# Substitutions in a minibinder against a deazaflavin-dependent oxidoreductase

The target is a bacterial deazaflavin-dependent oxidoreductase of the nitroreductase family.

Target sequence: MNTHRFVKPIMQGLTKLHTLLYNKYGGRFLGTLFGNPICMITTVGRKSGSLRTIPLLTIPYEDDYILVASSGGSPEHPAWYYNLIHQPRIEMTVNSNTFTADARQLSDEEKDSLWPFIIEACSFYEEYRKKTSRNIPVFICSPIS

Starting binder: MKFIEGMTREETIESIFRQSALLNENLKKIKKALGRDPDEVKDRMGFADLIILEIIEQIKKLQ

Predicted complex (target, then binder):
């Protein structure tokens, strides 16, 4: 019995399925979390001045993109929060499309108004909010061009 | 939520596999930044937590 005969066709089938799903869904399985896009943001490091590119979950909202600075429920803000405050004009990549955006921190009132939409998109943000006493910052990023 | 609804069992399993690969790539970046860029480590740890939460939620849906 040549077991190599069965392994090769099975692996070829799995490879074809993977390729088909990737082509059909256009990277949705590779670029989403909880049905929302994974973006890359490039910020200017507050202390170093160096460019830093990190992945984040984003929630599309109208023509803009919401970022939630939950940091996994940590009592500290993520480093990218301070970088956005320092230089709010950033480069964003969403769905393989790269553009310049201005990041604006929402007021508490704006955040409270949008919070139901945010947790409908990603319910775990409510659990993060419960884990920390810190006021979780929320940004809205507006493409410039 | 709506983007997750309606996924087949097979699509859910494929998504778990893809998110596990994403987590592994993120962990490699953390290891490379460790001891050199604590801010990158911190931010990537937050991203890792999101990936883990999705993997767990998708596994629960297979039950």
């Amino acid at each position: 019995m040549n077991t190599h005969r069965f392994v090769k066709p099975i692996m070829q089938g799995l490879t074809k399925l993977h390729t088909l799903l990737y082509n059909k869904y256009g990277g949705r399985f590779l670029g989403t979390l909880f049905g929302n896009p994974i973006c890359m943001i490039t910020t200017v490091g507050r202390k170093s001045g160096s460019l830093r590119t990190i992945p984040l979950l984003t929630i599309p909202y109208e023509d803009d993109y919401i970022l939630v600075a939950s940091s996994g429920g940590s009592p500290e803000h993520p480093a990218w929060y301070y970088n956005l405050i320092h230089q709010p004009r950033i480069e964003m990549t969403v769905n393989s499309n790269t553009f310049t955006a201005d990041a604006r921190q929402l007021s508490d009132e704006e955040k409270d108004s949008l919070w139901p939409f945010i947790i409908e998109a990603c319910s775990f943000y409510e659990e993060y909010r419960k884990k920390t006493s810190r006021n979780i910052p929320v940004f809205i990023c507006s493409p410039i061009s | 939520m709506k983007f997750i609804e309606g996924m087949t069992r097979e699509e859910t399993i494929e998504s778990i596999f893809r998110q596990s690969a994403l987590l592994n790539e993120n962990l490699k970046k953390i290891k490379k930044a460790l001891g050199r860029d604590p801010d990158e480590v911190k931010d990537r740890m937050g991203f890792a937590d999101l990936i883990i939460l999705e993997i767990i939620e998708q596994i629960k849906k297979l039950q």

All structures and outcomes here are predictions from a model, plausible but untested by experiment.

## Round 1: D43A and R44Y

Together, D43A and R44Y are expected to reduce affinity sharply, and the starting design remains the parent. In binder helix 3, D43 hydrogen-bonds to the backbone of target A79 and W80, which an alanine side chain cannot do. Y44 gains a bond to the backbone of target T53, but the binder shifts and its K42 loses target E76 and H77. The missing carboxylate is a likely cause, though the substitutions are not tested separately.

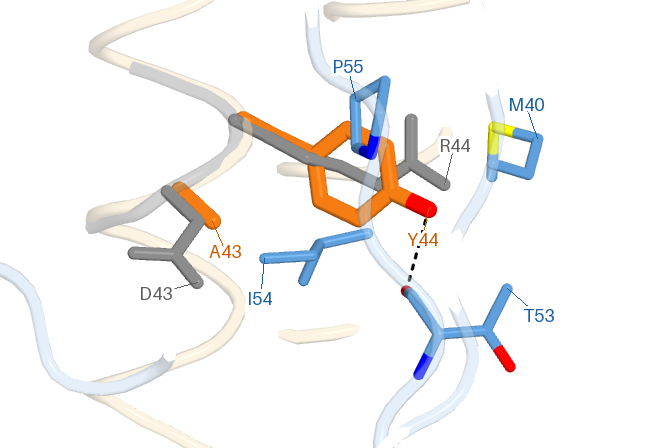
D43A and R44Y near target M40, T53, I54 and P55, with the old binder overlaid on the new pose; old side chains are gray, new ones orange and target residues blue. Only one of the repeated predictions is pictured each time, with dashes for its possible hydrogen bonds; the text goes by what most predictions agree on, which may be fewer bonds.

## Round 2: E40R and D49E

The pair E40R and D49E ranks about level with the parent and is not kept. The longer acid at binder position 49 still lies against target G72 and hydrogen-bonds to target Y128. R40 brings a positive charge near target R52, with no evident net penalty.

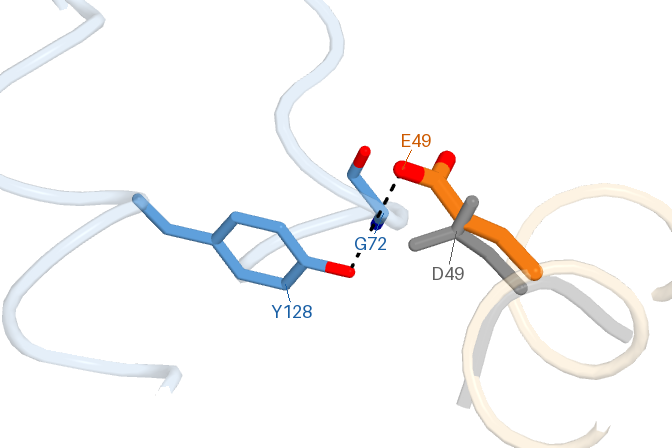
D49E beside target G72 and Y128.

## Round 3: I4Y, R44I, D49L and L53Q

The predicted effect of I4Y, R44I, D49L and L53Q is neutral, so the parent stays. On helix 3, I44 lets go of target P55, L49 cannot hydrogen-bond to target Y128, and Q53 retains only target F124. In helix 1, F3 gains contact with target F34, which Y4 grazes. Either the lost contacts matter little or the gains offset them.

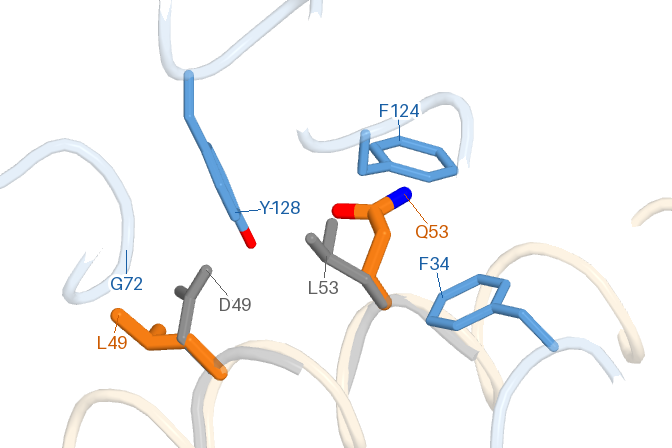
L53Q and D49L with target F34, G72, F124 and Y128.

## Round 4: E11F and E54T

With E11F and E54T, the design is about as likely to bind, by the model, and neither is retained. T54 stays against target L33 and F34 but lacks glutamate's hydrogen bond to the F34 backbone. The binder repositions, with its F11, F3 and M7 meeting target H18, V7 and M11, respectively. This added packing may compensate for the bond.

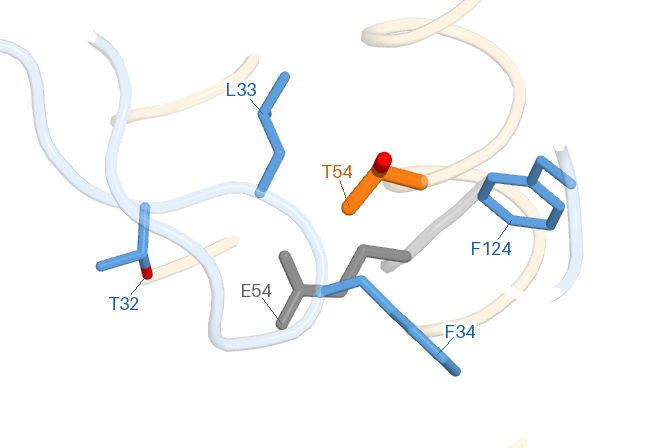
E54T among target T32, L33, F34 and F124.

## Round 5: I51G and L53I

I51G and L53I leave expected affinity essentially unchanged, and the parent stands. Glycine gives up most of the contact with target L33, while the branched I53 reaches target F34 as well as F124 and Y128. One hydrophobic contact may be replacing another along helix 3.

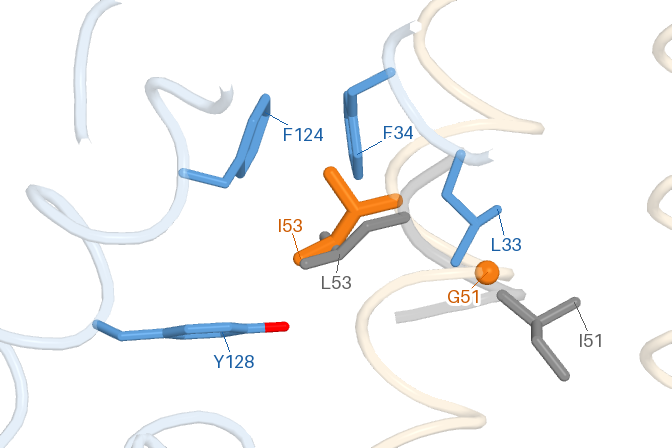
L53I and I51G with target L33, F34, F124 and Y128.

## Round 6: L53D and Q58M

The variant carrying L53D and Q58M ranks better and becomes the parent. D53 remains against target F124 and Y128 and takes over from binder D49 as the hydrogen-bond partner of Y128, whose hydroxyl suits a carboxylate. Binder M1 gains target F34 and F124, and binder F3 also gains F34. M58 has no lasting contact with the target, but an indirect contribution cannot be excluded.

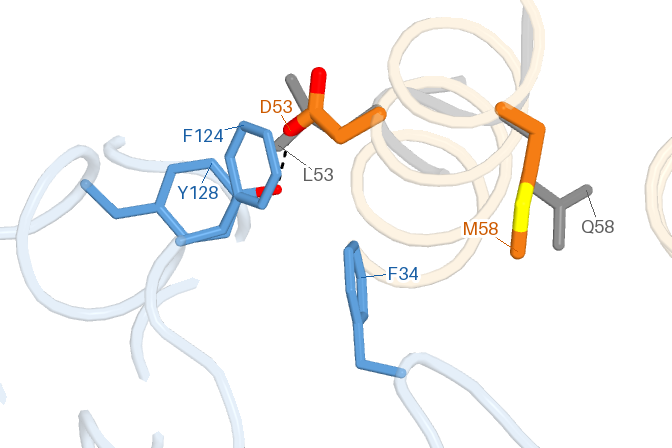
L53D and Q58M, shown with target F34, F124 and Y128.

## Round 7: E40D and D53L

E40D and the reversion D53L are expected to enhance affinity, and both are carried forward. With leucine restored, the bond to target Y128 returns to binder D49, and binder L50 gains target Y125. D40 only skims target R52 and I54. The contacts do not clearly explain the gain, but it cautions against crediting round 6 to aspartate alone.

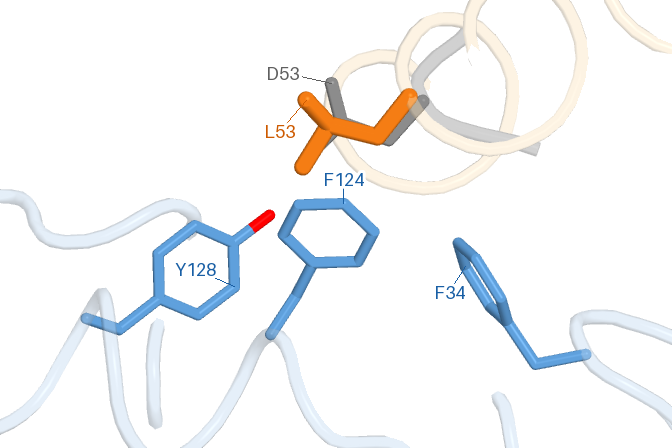
D53L beside target F34, F124 and Y128.

## Round 8: F3D, A21N, D40E and K42R

Combining F3D, A21N, D40E and K42R makes no appreciable difference to the ranking, and the parent is retained. D3 keeps target G35 but loses the aromatic contact with target F34. R42 preserves the salt bridge to target E76 without the bond to the H77 backbone, suggesting that positive charge may suffice here. N21 and E40 have little or no contact with the target.

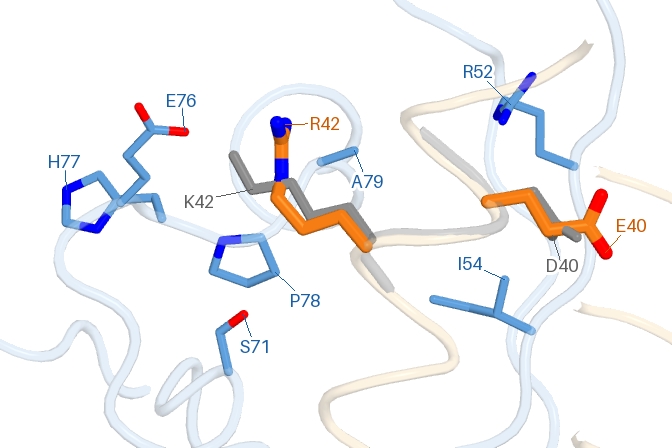
K42R and D40E with target R52, I54, E76, H77 and A79.

## Round 9: A21T and D43I

A21T with D43I is far less likely to bind, by the model, and is dropped. Binder position 21 stays off the interface. I43 rests on target I54 and P55 but cannot bond to the backbone of A79 and W80. As in round 1, the binder moves and its K42 loses the salt bridge to target E76. The repetition suggests that D43 anchors this end of helix 3 in a way that hydrophobic packing does not.

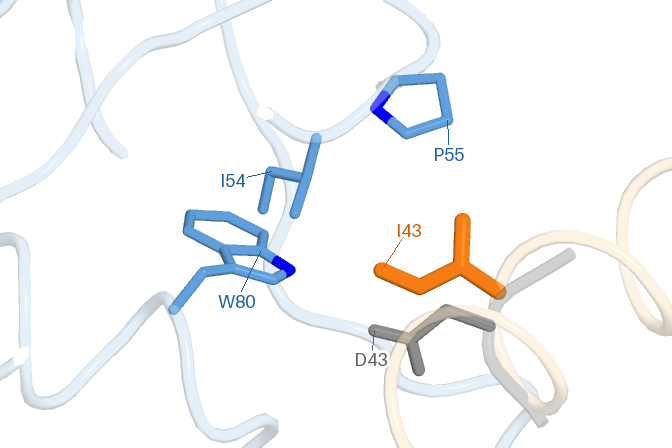
D43I near target I54, P55 and W80, with the old binder overlaid on the new pose.

## Round 10: F3Y, M7L, E14K and L53D

For F3Y, M7L, E14K and L53D, the predicted effect is positive, and all four enter the parent. Y3 preserves the ring's contacts with target F34 and G35, while neighboring binder I4 now meets F34 too. D53 again replaces binder D49 in bonding to target Y128. L7 and K14 make no persistent target contact, although they could influence the binder's fold. No single substitution can be given the credit.

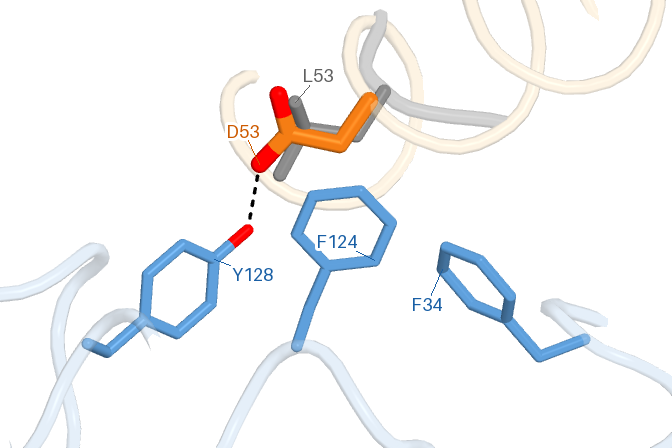
L53D beside target F34, F124 and Y128.

## Round 11: D39I and E57D

D39I and E57D rank worse and are discarded. Near the start of helix 3, I39 keeps target A79 and adds target R52; toward the other end, D57 still touches target F124. Lost packing therefore does not explain the result. Removing an acid near the target's arginine may be unfavorable, as may aspartate's weaker helix preference at 57.

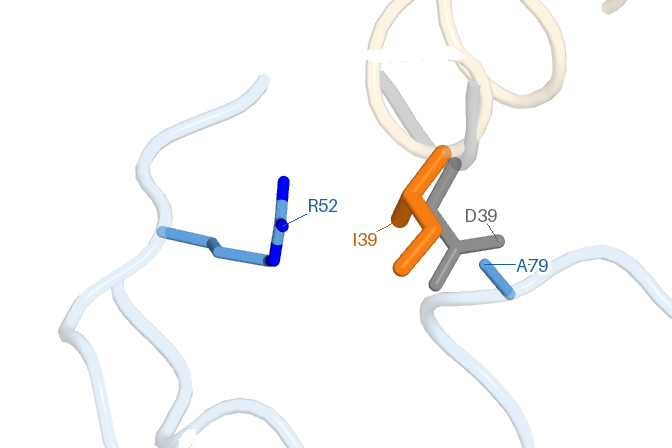
D39I with target R52 and A79.

## Round 12: D39S and R44K

Affinity is expected to fall with D39S and R44K, so the parent stays. The small S39 has only a glancing contact with target A79, and K44 leaves target P55. Binder L50 also trades target Y125 for F34. Together with round 11, this hints that aspartate is preferred at 39, although both rounds include another change.

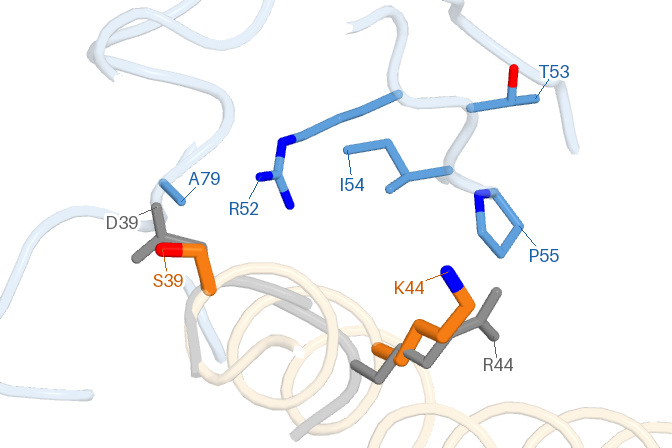
D39S and R44K among target R52, T53, I54, P55 and A79.

## Round 13: Y3V and G46T

Y3V and G46T have a strongly negative predicted effect and are not kept. In helix 1, valine loses target F34 and only brushes G35. In helix 3, threonine presses on target S71 where glycine left room, and binder D49 and L50 lose target G72 and Y125, respectively. Since the ring at position 3 is lost without net cost in round 8, crowding at 46 is the more plausible cause.

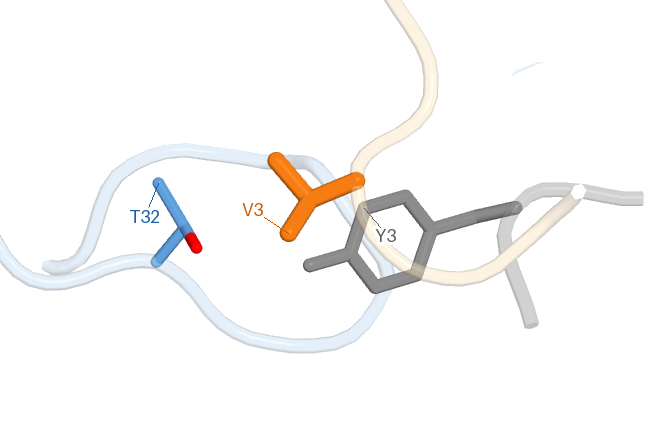
Y3V near target T32, with the old binder overlaid on the new pose.

## Round 14: F47P and E54R

F47P and E54R make binding far less likely, by the model, and the parent is unchanged. The variant cannot be placed reliably, so only the old contacts offer clues. Binder F47 lies on a hydrophobic patch of target L33, I38, P55 and L56; proline removes that ring and probably distorts helix 3. Arginine at 54 reverses the charge of a residue that bonds to the target F34 backbone.

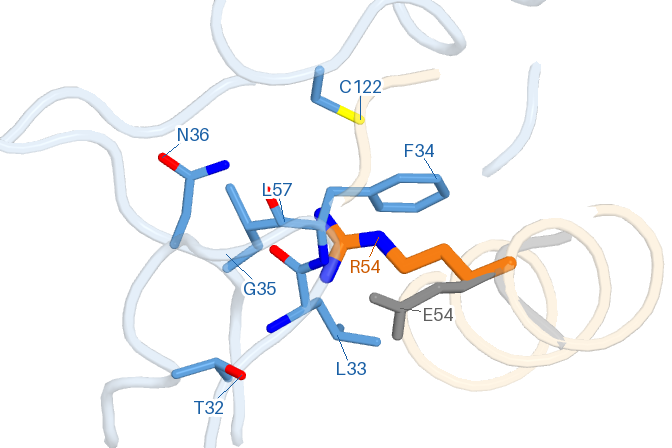
E54R overlaid on the earlier design's pose, near target T32 to N36, L57 and C122.

## Round 15: N26S, F47A, L50E and E54D

The set N26S, F47A, L50E and E54D ranks far worse and is rejected. A47 largely vacates the hydrophobic patch, D54 loses the target F34 backbone, and S26 remains marginal. In a shifted pose, binder Y3 and I4 also leave F34. E50 hydrogen-bonds to target S70 and Y125 and the backbone of S71 and G72, but these bonds apparently cannot repay the lost packing and the likely cost of burying a charge.

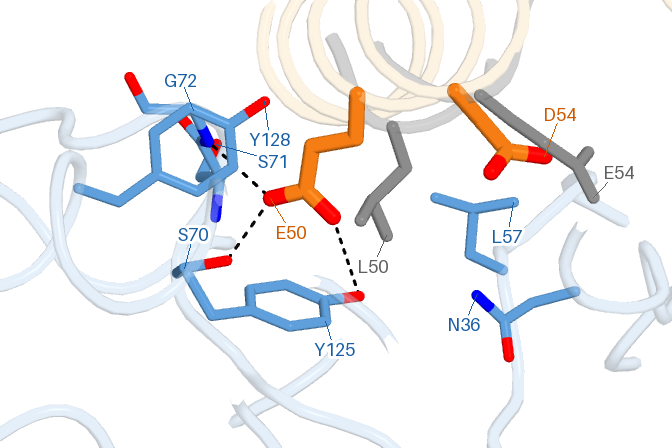
L50E and E54D near target L57, S70 to G72, Y125 and Y128, with the old binder overlaid on the new pose.

## Round 16: D39S, F47R, E54W and E57H

A large reduction in affinity is expected from D39S, F47R, E54W and E57H, and none is adopted. No dependable pose emerges. In the parent's arrangement, R47 would put a charge on the target's hydrophobic patch, and W54 would replace a hydrogen-bond acceptor with a bulky ring. Contacts with target A79 and F124 could also suffer from the changes at 39 and 57.

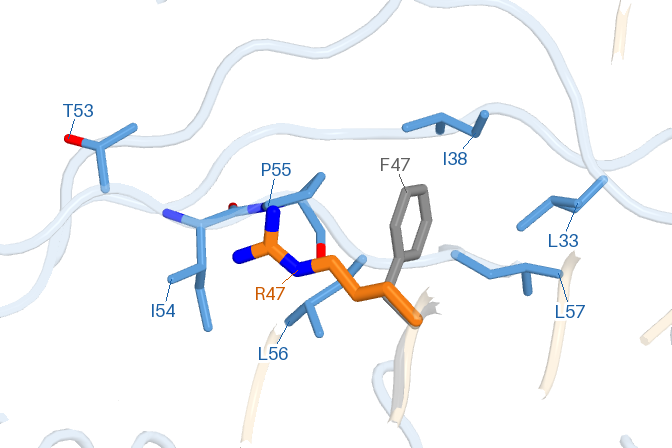
F47R overlaid on the earlier design's pose, near target L33, I38 and T53 to L57.

## Round 17: R44M and I51M

The predicted effect of R44M and I51M is negative, leaving the parent in place. M51 still meets target L33, but M44 scarcely reaches target P55, and binder D49 loses target G72. A new salt bridge from binder D40 to target R52 does not rescue the design. Looser packing may contribute, though the P55 contact is lost without net harm in earlier rounds.

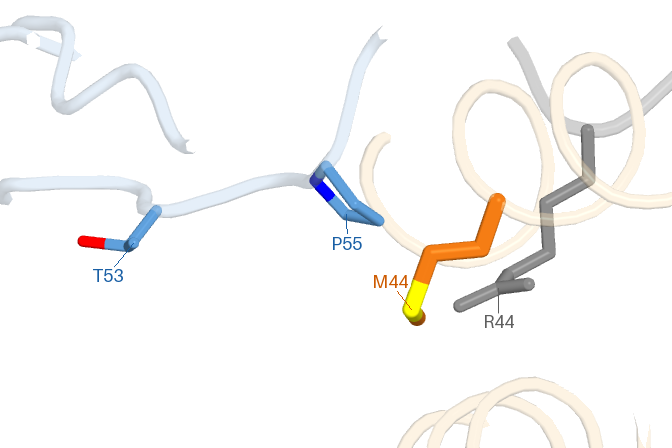
R44M beside target T53 and P55.

## Round 18: K42W, D49E, I51D and D53E

With K42W, D49E, I51D and D53E, the design ranks far worse and is set aside. Its placement is too uncertain to assign contacts. Tryptophan cannot reproduce the salt bridge from binder K42 to target E76, and D51 would face hydrophobic target L33 with a charge. These seem likelier causes than the lengthened acids, particularly as D49E is tolerated in round 2.

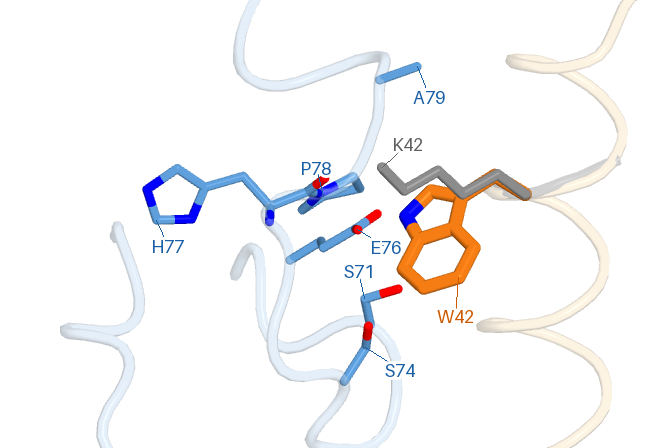
K42W overlaid on the earlier design's pose, near target S71, S74 and E76 to A79.

## Round 19: I4F, L22F, D49Y and E57G

By the model, I4F, L22F, D49Y and E57G make the design less likely to bind, and they are not retained. F4 keeps target F34, F22 settles against target L30 and I38, and Y49 stays on target G72 while its backbone bonds to target Y128. However, G57 gives up target F124 and binder K42 loses its bond to target H77. These losses, perhaps with glycine loosening helix 3, may outweigh the added aromatic packing.

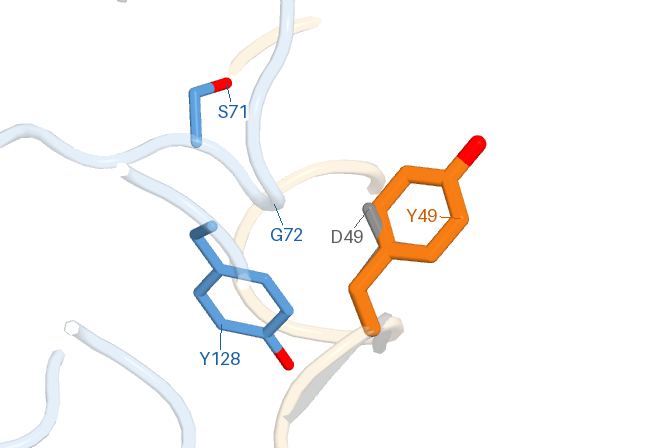
D49Y with target S71, G72 and Y128.

## The resulting design

The best design is the parent established in round 10, which ranks far better than the start. It carries F3Y, M7L, E14K, E40D, L53D and Q58M, and its interface is predicted with confidence.

Final binder: MKYIEGLTREETIKSIFRQSALLNENLKKIKKALGRDPDDVKDRMGFADLIIDEIIEMIKKLQ

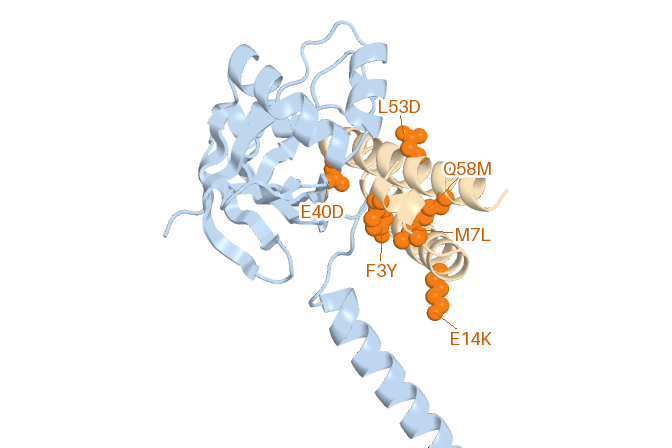
The final complex, with the target pale blue, the binder pale orange and side chains that differ from the start as orange spheres.

## What this target wants from a binder

The predictions favor a helix 3 with a hydrophobic center between polar anchors. At the center, binder F47 covers target L33, I38, P55 and L56, while binder L50 meets target L57, Y125 and Y128. Every replacement of F47 fares far worse, though always alongside a change at 54.

At one end, the favored binder residues are aspartate at 43 for the backbone of target A79 and W80, a positive side chain at 42 for target E76, and probably aspartate at 39. Binder D37 pairs with target R52 but is never varied. At the other end, binder E54 bonds to the backbone of target F34, whose ring is met by binder M1, Y3 and I4. Threonine at 54 is tolerated alongside new packing elsewhere. Position 53, facing target F124 and Y128, is permissive, with both leucine and aspartate appearing in improved designs.

The predictions disfavor nonpolar replacements at 42 or 43, added bulk at 46, proline or alanine at 47, and charges at 47, 50 or 51. Each preference is inferred from combined substitutions, but all the improved designs preserve the hydrophobic center and its anchors while changing the residues around them.